# A helical minibinder against the phosphatase SixA

The surface that this binder covered on SixA, a phosphohistidine phosphatase from Alteromonadales, consisted of a pocket rich in arginine and histidine, bordered by loops that offered nonpolar side chains and exposed backbone. All structures and binding outcomes described here were computed, and none was tested by experiment.

Target sequence: MQIYIMRHGQAEMMAYSDAERNLTDIGREESELMAKYLLKQKVSFDAVLISPYVRAQQTWESVSPFFEGITNIQTLPCLTPSGSARDTVDEIFALQAQGLKSILIVSHLPLVGYIVGELAPAAGVPAFSTSAVGHISLNDEDGFAQLLSLTTVPQIII

Starting binder, 94 residues: SEELEKIVEEVREEIKKDMKEDFDKMVEYARQLPSEADKHEYLLDIFGMRAQQKFEKRVPKETANELFSKFLPVLEELIEEVAKKIKKKIEKEQ

The two are predicted to dock like this:
């Protein structure tokens, strides 16, 4: 199973509440650039799991035009900034048991790093820049997971 | 009101205390981030959430949203101050 963990794009400071902070134009552009890169690498998704926070939902809105035919798109409360890495990993294992081969997760700091640390302890708890994507390989037979890459927007701009 | 002003001041002091207590962890995490803008976004993700939660513990959600919105200039000043300290700490260790 391939797991792609994405931090939301750059977000505005000004908002009525923290959960309602919108992406900036830069945050949308970052997310689009990352989506184009992933598509060029021939990445695909069987499911998408997204934080209920506006900036995570808008990150997916910026990514989704590049990935057609996805029917399993879920908003999960465990993906909020104070959410549960353990609950997220449990959901990942449930999707693996259903036979899903590739998933995208859109979430926040610090949780995206904690999810990596929970799945692949040898990787530690890496920091994600905005719109960065961590790629984890999860072995379907023994559950061994390895962080294969952490791709940032500056790394994909030539 | 005086009671709401006290709540804002309490939350301000609690955020400052959190920043002091978490400083070494924030430096280690921020060291991994490639730009000052990314460090600012990291701090905003953490302390935006904490400020919202601290208001919600004290007042109903609608009042908490109003206080959070008015608190944003204070939060930005606190984030700028701690971001400068983080930057100096990282540069000193390079």
């Amino acid at each position: 199973m391939q797991i792609y963990i994405m931090r939301h794009g750059q977000a505005e400071m000004m908002a009525y509440s923290d959960a309602e902070r919108n992406l900036t134009d830069i945050g949308r552009e970052e997310s689009e650039l990352m989506a184009k890169y992933l598509l060029k690498q021939k990445v695909s998704f069987d499911a998408v799991l997204i934080s209920p926070y506006v900036r995570a939902q808008q990150t997916w809105e910026s990514v989704s035009p590049f990935f057609e035919g996805i029917t399993n798109i879920q908003t999960l409360p465990c993906l909020t900034p104070s959410g549960s890495a353990r609950d997220t990993v449990d959901e990942i294992f449930a999707l693996q048991a259903q036979g899903l081969k590739s998933i995208l997760i859109v979430s926040h700091l610090p949780l995206v790093g904690y999810i990596v640390g929970e799945l692949a302890p040898a990787a530690g708890v890496p920091a994600f820049s905005t719109s960065a994507v961590g790629h984890i390989s999860l072995n379907d037979e023994d559950g061994f997971a390895q962080l294969l890459s952490l791709t940032t927007v500056p790394q994909i701009i030539i | 009101s005086e009671e709401l002003e006290k709540i804002v001041e309490e939350v301000r002091e609690e955020i400052k205390k959190d920043m002091k207590e978490d400083f070494d962890k924030m430096v280690e995490y921020a060291r991994q981030l490639p730009s000052e803008a990314d460090k600012h976004e990291y701090l905003l993700d953490i302390f935006g959430m904490r400020a919202q939660q601290k208001f919600e513990k004290r007042v109903p959600k609608e009042t908490a949203n109003e206080l959070f919105s008015k608190f944003l200039p204070v939060l930005e000043e606190l984030i700028e101050e701690v971001a400068k300290k983080i930057k100096k700490k990282i540069e000193k260790e390079q």

The binder's second helix placed D45 in the pocket, among target R7, H8, R21 and R55. Its first helix and the following loop lay along the target stretch from P126 to S129, while its third helix covered target M13 to D18. Each candidate was built on, and compared with, the best design up to that point, called the baseline.

## The loops flanking the pocket

With Q32→L, in the binder's first helix, the candidate was expected to be a weaker binder. Glutamine had rested against target A127 and hydrogen-bonded to its backbone. Leucine kept the packing, but its side chain could not form that bond, which probably explained the loss. Elsewhere, binder I46 and Q52 stopped packing against target P110 and D18, respectively.

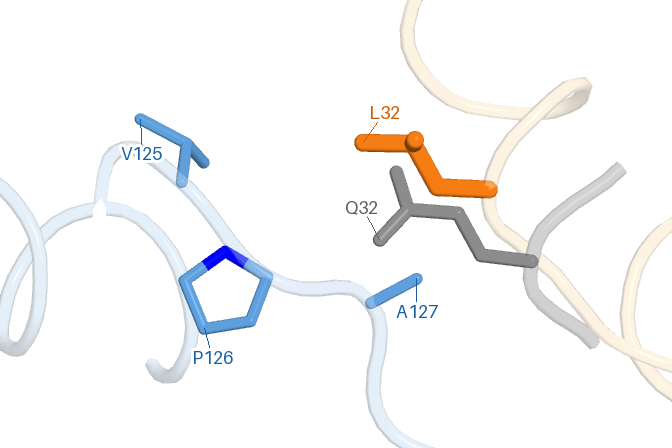
Binder Q32→L beside target V125, P126 and A127, with the old side chain in gray, the new one in orange and target residues in blue. The close-ups each come from a single predicted structure, whose polar contacts are dashed; the text follows the consensus of the predictions, so the two can differ.

Pairing N65→H with E66→R in the third helix made binding far less likely, by the model. Histidine retained asparagine's packing against target Y16 and S17 and added a hydrogen bond to Y16, while binder S69 gained one to the backbone of target A15. Binder E66 had only grazed Y16, and arginine found no lasting partner. These contacts did not account for so large a drop.

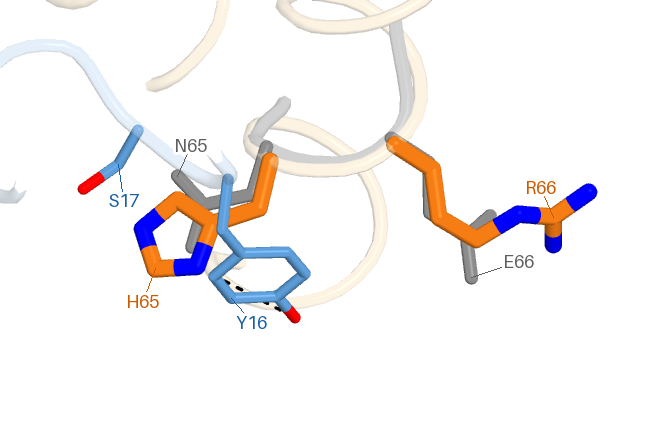
Binder N65→H and E66→R with target Y16 and S17.

L72→F, farther along the third helix, gave a predicted weaker binder. Leucine had lain against target M13 and M14, and phenylalanine reached A15 as well. However, binder D38 lost its hydrogen bond to the backbone of target T130, and binder I46 left target P110. The bulkier ring may have shifted the binder's seating at the expense of other contacts.

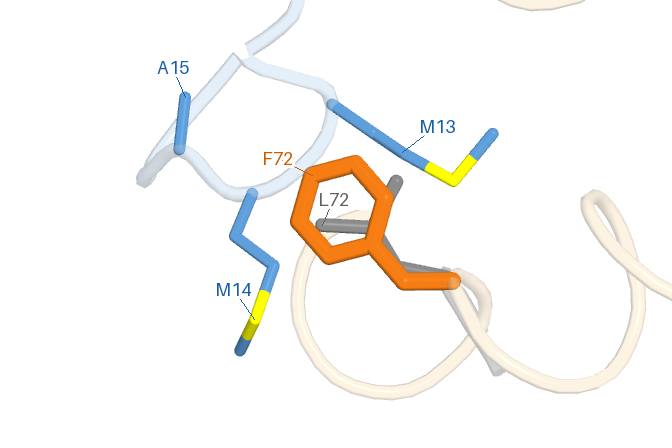
Binder L72→F next to target M13, M14 and A15.

A candidate carrying Q53→K in the second helix and E76→I in the third was less likely to bind, by the model. Lysine turned a glancing contact with target S82 into a hydrogen bond, and isoleucine lay against target M13 as glutamate had. Meanwhile, binder I46, Q52 and L72 lost their packing against target P110, D18 and M13, respectively. That loosening may have outweighed the new bond, though it could not be assigned to either replacement.

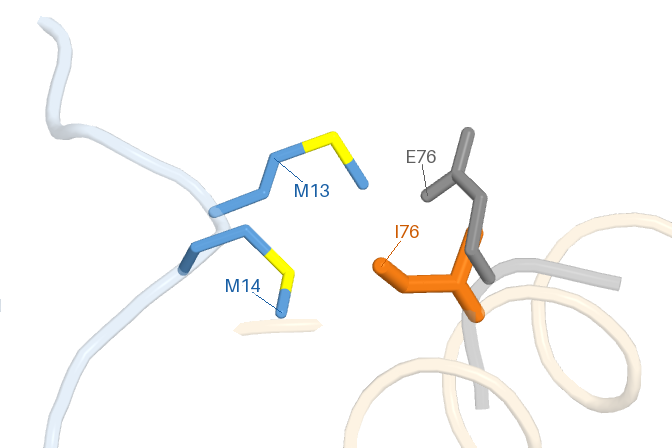
Binder E76→I alongside target M13 and M14.

D38→E and L44→M, both in the second helix, left predicted binding about the same and were not kept. Glutamate preserved aspartate's contact with target S129 and its bond to the T130 backbone, adding packing and a side-chain hydrogen bond with T130. It also formed a salt bridge with target R7 but approached the like charge of target E30, so attraction and repulsion may have cancelled. Methionine touched target M13 and R21, just as leucine had.

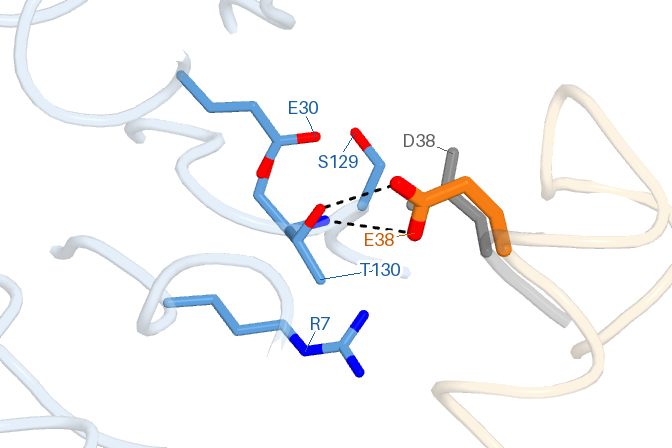
Binder D38→E among target R7, E30, S129 and T130.

After L33→N, in the loop following the binder's first helix, the model pointed to a much weaker binder. Leucine had sat against target A127, whereas asparagine only brushed A127, F128 and S129. Binder P34 also came away from target S129, although binder Y29 gained a hydrogen bond to the backbone of target F128. Leucine's nonpolar contact probably helped hold this loop against the target.

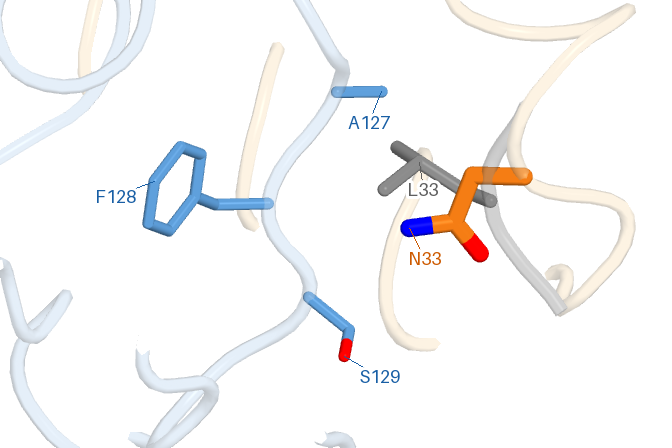
Binder L33→N near target A127, F128 and S129.

Combining P34→A in that loop with N65→R in the third helix sharply lowered the modeled likelihood of binding. Alanine gave up proline's contact with target S129 and may have made the loop more flexible. Arginine stayed against target Y16 and formed a salt bridge with target E20, but no longer packed against S17. Binder F68 picked up target Y16, while binder I46 lost target P110. Either replacement could have driven the decline.

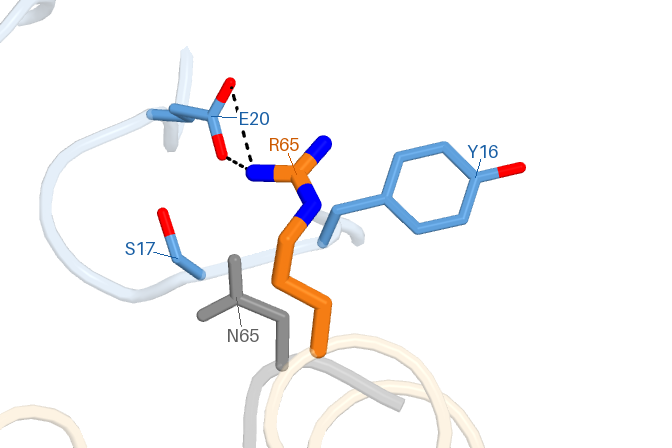
Binder N65→R with target Y16, S17 and E20.

The candidate with Y29→K in the first helix and N65→D in the third was expected to bind more weakly. Tyrosine had spread across target L109, P126 and A127 and hydrogen-bonded to the P126 backbone, while lysine offered only a bond to the backbone of target V125. Aspartate kept target S17 but lost Y16. Both replacements gave up packing, a plausible cause, and the starting design remained the baseline.

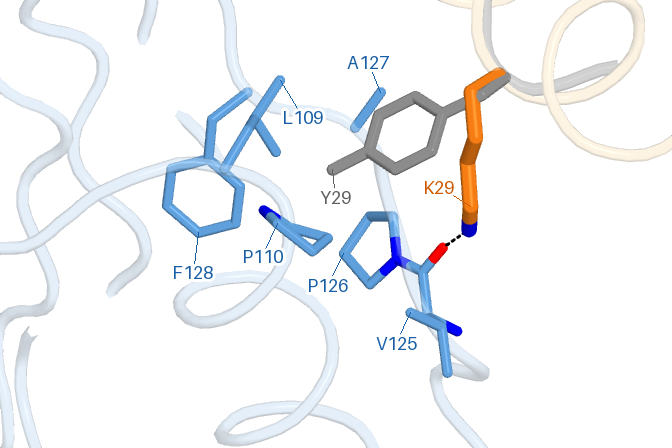
Binder Y29→K with target L109, P110 and V125 to F128.

## The T130 edge and the M13 loop

Together, A37→L and D38→Q in the second helix produced a predicted stronger binder, which became the baseline. Alanine had made no lasting contact, and leucine just skimmed target Q10. Glutamine kept aspartate's contacts with target S129 and the T130 backbone and added a hydrogen bond to the T130 side chain, although binder P34 slipped off S129. A neutral amide may have suited this edge by bonding to T130 without repelling target E30, but neither replacement was tried alone.

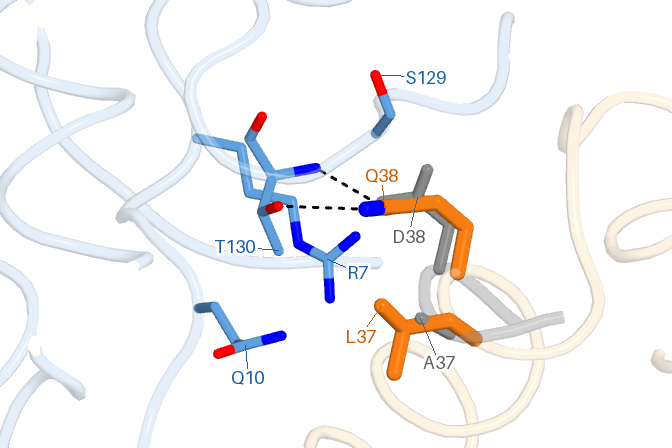
Binder A37→L and D38→Q with target R7, Q10, S129 and T130.

L72→N made binding more likely, by the model, and was carried forward. In the baseline, leucine had touched target M13, M14 and A15. Asparagine packed only against M14 but hydrogen-bonded to the A15 backbone, while a bond from the backbone of binder E62 to target Y16 disappeared. Taken with the phenylalanine result, this suggested that pairing with the loop's exposed backbone was worth more here than nonpolar bulk.

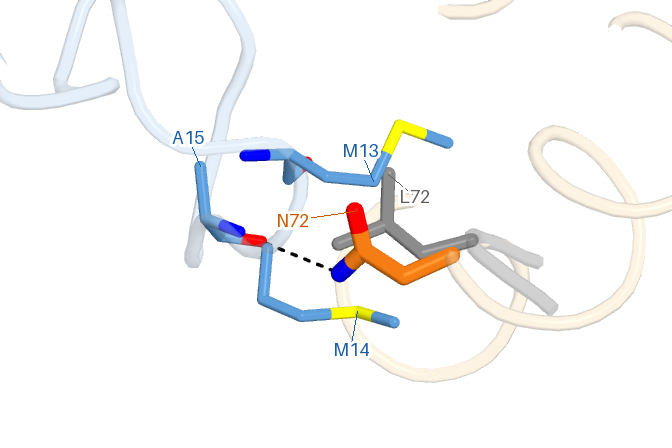
Binder L72→N beside target M13, M14 and A15.

Shortening a third-helix side chain with E76→D made no appreciable difference to predicted binding, so the baseline kept glutamate. Both acids lay against target M13, which suggested some tolerance for length. The salt bridge between binder D45 and target R21 was lost without evident cost.

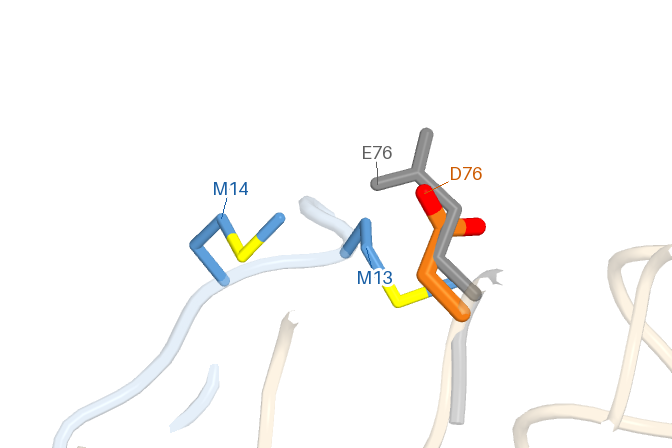
Binder E76→D next to target M13 and M14.

With L44→M and N65→E, the candidate was expected to be a far weaker binder. Methionine still met target M13 and R21, and glutamate still met target Y16 and S17, but binder Q52 and L75 lost their packing against target D18 and M13, respectively. Because L44→M had appeared earlier in a candidate with unchanged predicted binding, position 65 was the likelier cause, though this pair did not isolate it.

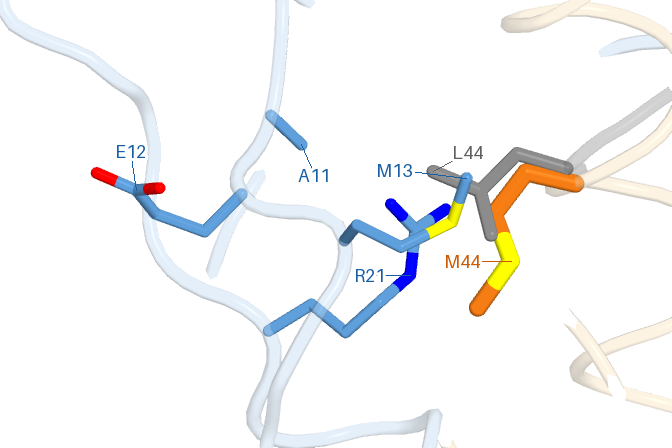
Binder L44→M among target A11, E12, M13 and R21.

On its own, N65→Q left the design far less likely to bind, by the model. Glutamine carried the same amide on a side chain one carbon longer, and it held on to target Y16 but not S17. Binder E66 and I46 also lost their respective contacts with target Y16 and P110. Since every candidate altering this position had fared worse, including the one with similarly sized aspartate, the site appeared to prefer a side chain both short and neutral.

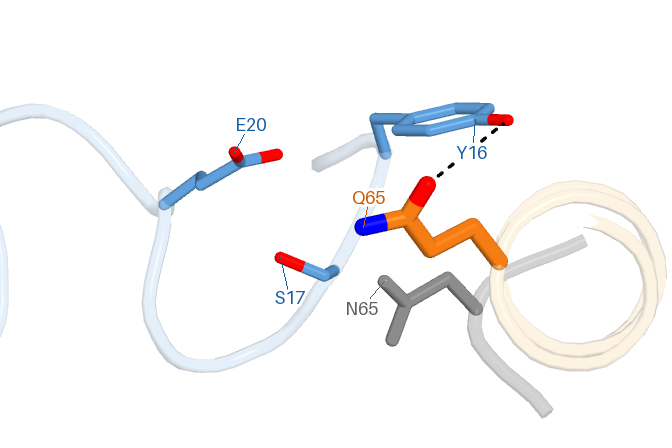
Binder N65→Q near target Y16, S17 and E20.

Q38→L in the second helix and F68→K in the third yielded a predicted much weaker binder. The model could not place this candidate reliably on the target, so its contacts were unknown. In the baseline, glutamine had hydrogen-bonded to target T130, and phenylalanine had rested against target S17 and D18. Losing the amide, the ring or both may have unsettled the interface.

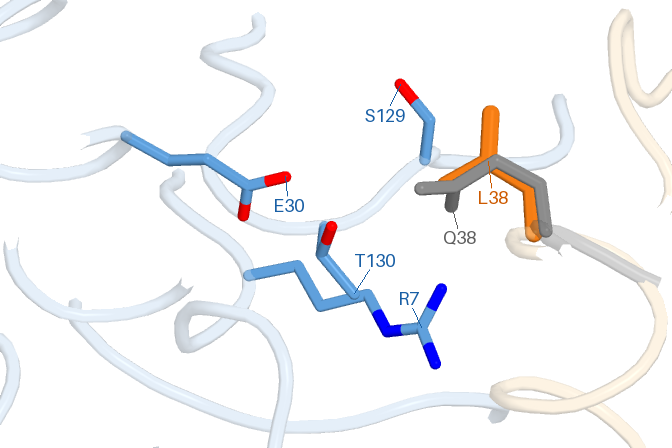
Binder Q38→L, overlaid on the earlier design's pose, with target R7, E30, S129 and T130.

The third-helix pair N72→Q and E76→A lowered the modeled likelihood of binding and was set aside. Glutamine reproduced asparagine's packing against target M14 and its bond to the A15 backbone, and alanine still touched target M13. Binder Q32 even gained contacts with target V125 and P126, and binder E62 regained its backbone bond to target Y16. The contacts left the decline unexplained.

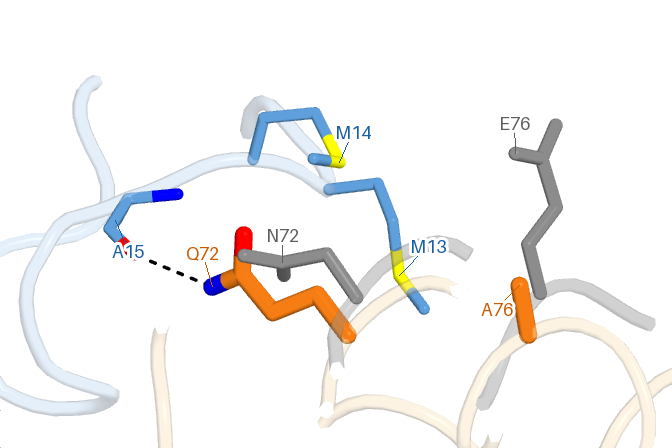
Binder N72→Q and E76→A with target M13, M14 and A15.

## The basic pocket

With D45→E in the second helix, the candidate was expected to be a stronger binder and became the baseline. Aspartate had been the binder's partner for the pocket's arginines and target H8. Glutamate formed salt bridges with target R7 and R55, though not R21, and kept the hydrogen bond to H8. It also bonded to target H108 and the L109 backbone and packed against H8, H108 and L109. Elsewhere, binder F68 gained target A15 and binder E66 lost target Y16. The extra carbon probably let the carboxylate reach more partners in a pocket already suited to negative charge.

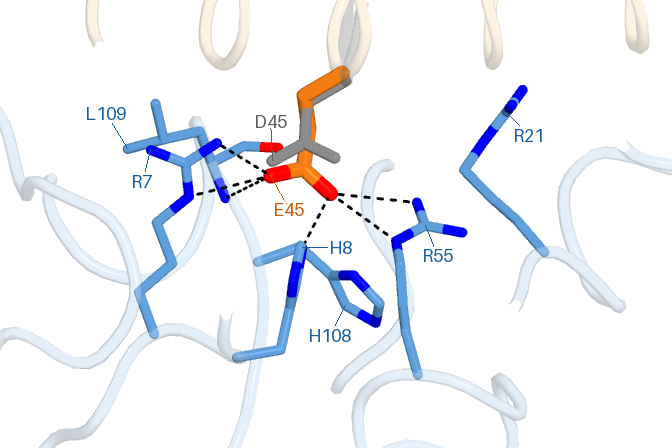
Binder D45→E among target R7, H8, R21, R55, H108 and L109.

## The whole interface

The best design carried A37→L, D38→Q, D45→E and L72→N. It was expected to be a far stronger binder than the starting design, and its interface was modeled with confidence.

Final sequence: SEELEKIVEEVREEIKKDMKEDFDKMVEYARQLPSELQKHEYLLEIFGMRAQQKFEKRVPKETANELFSKFNPVLEELIEEVAKKIKKKIEKEQ

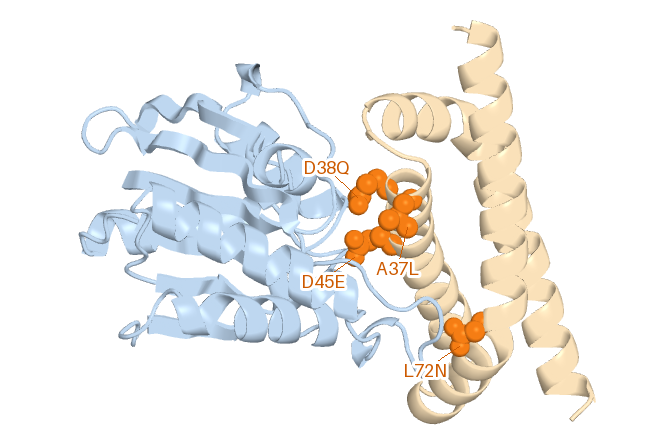
The final complex, with the target in pale blue, the binder in pale orange and the side chains that differed from the start as orange spheres.

At the center, the predictions favored glutamate at binder position 45, an acid long enough to reach target H108 while pairing with R7 and R55. On the flanks they favored neutral amides: binder Q32 at the backbone of target A127, binder N72 at the backbone of target A15, binder N65 against target Y16 and S17 and, less certainly, binder Q38 at target T130. Packing came from aromatic or nonpolar side chains, with binder Y29 and L33 on target A127 and binder F68 on target A15, S17 and D18. Binder Y42, I46 and M49 covered target L109, P110 and P81, respectively, but were never varied.

The predictions argued against leucine at binder position 32, a small polar residue at 33, a bulky ring at 72 and even a conservative lengthening at 65. Lysine at 29 or 68, alanine at 34 and leucine at 38 were also suspect, though each was tried only in a pair. Overall, the model favored side chains whose length and polarity matched the local surface, and an extra hydrogen bond or salt bridge did not by itself make a predicted stronger binder.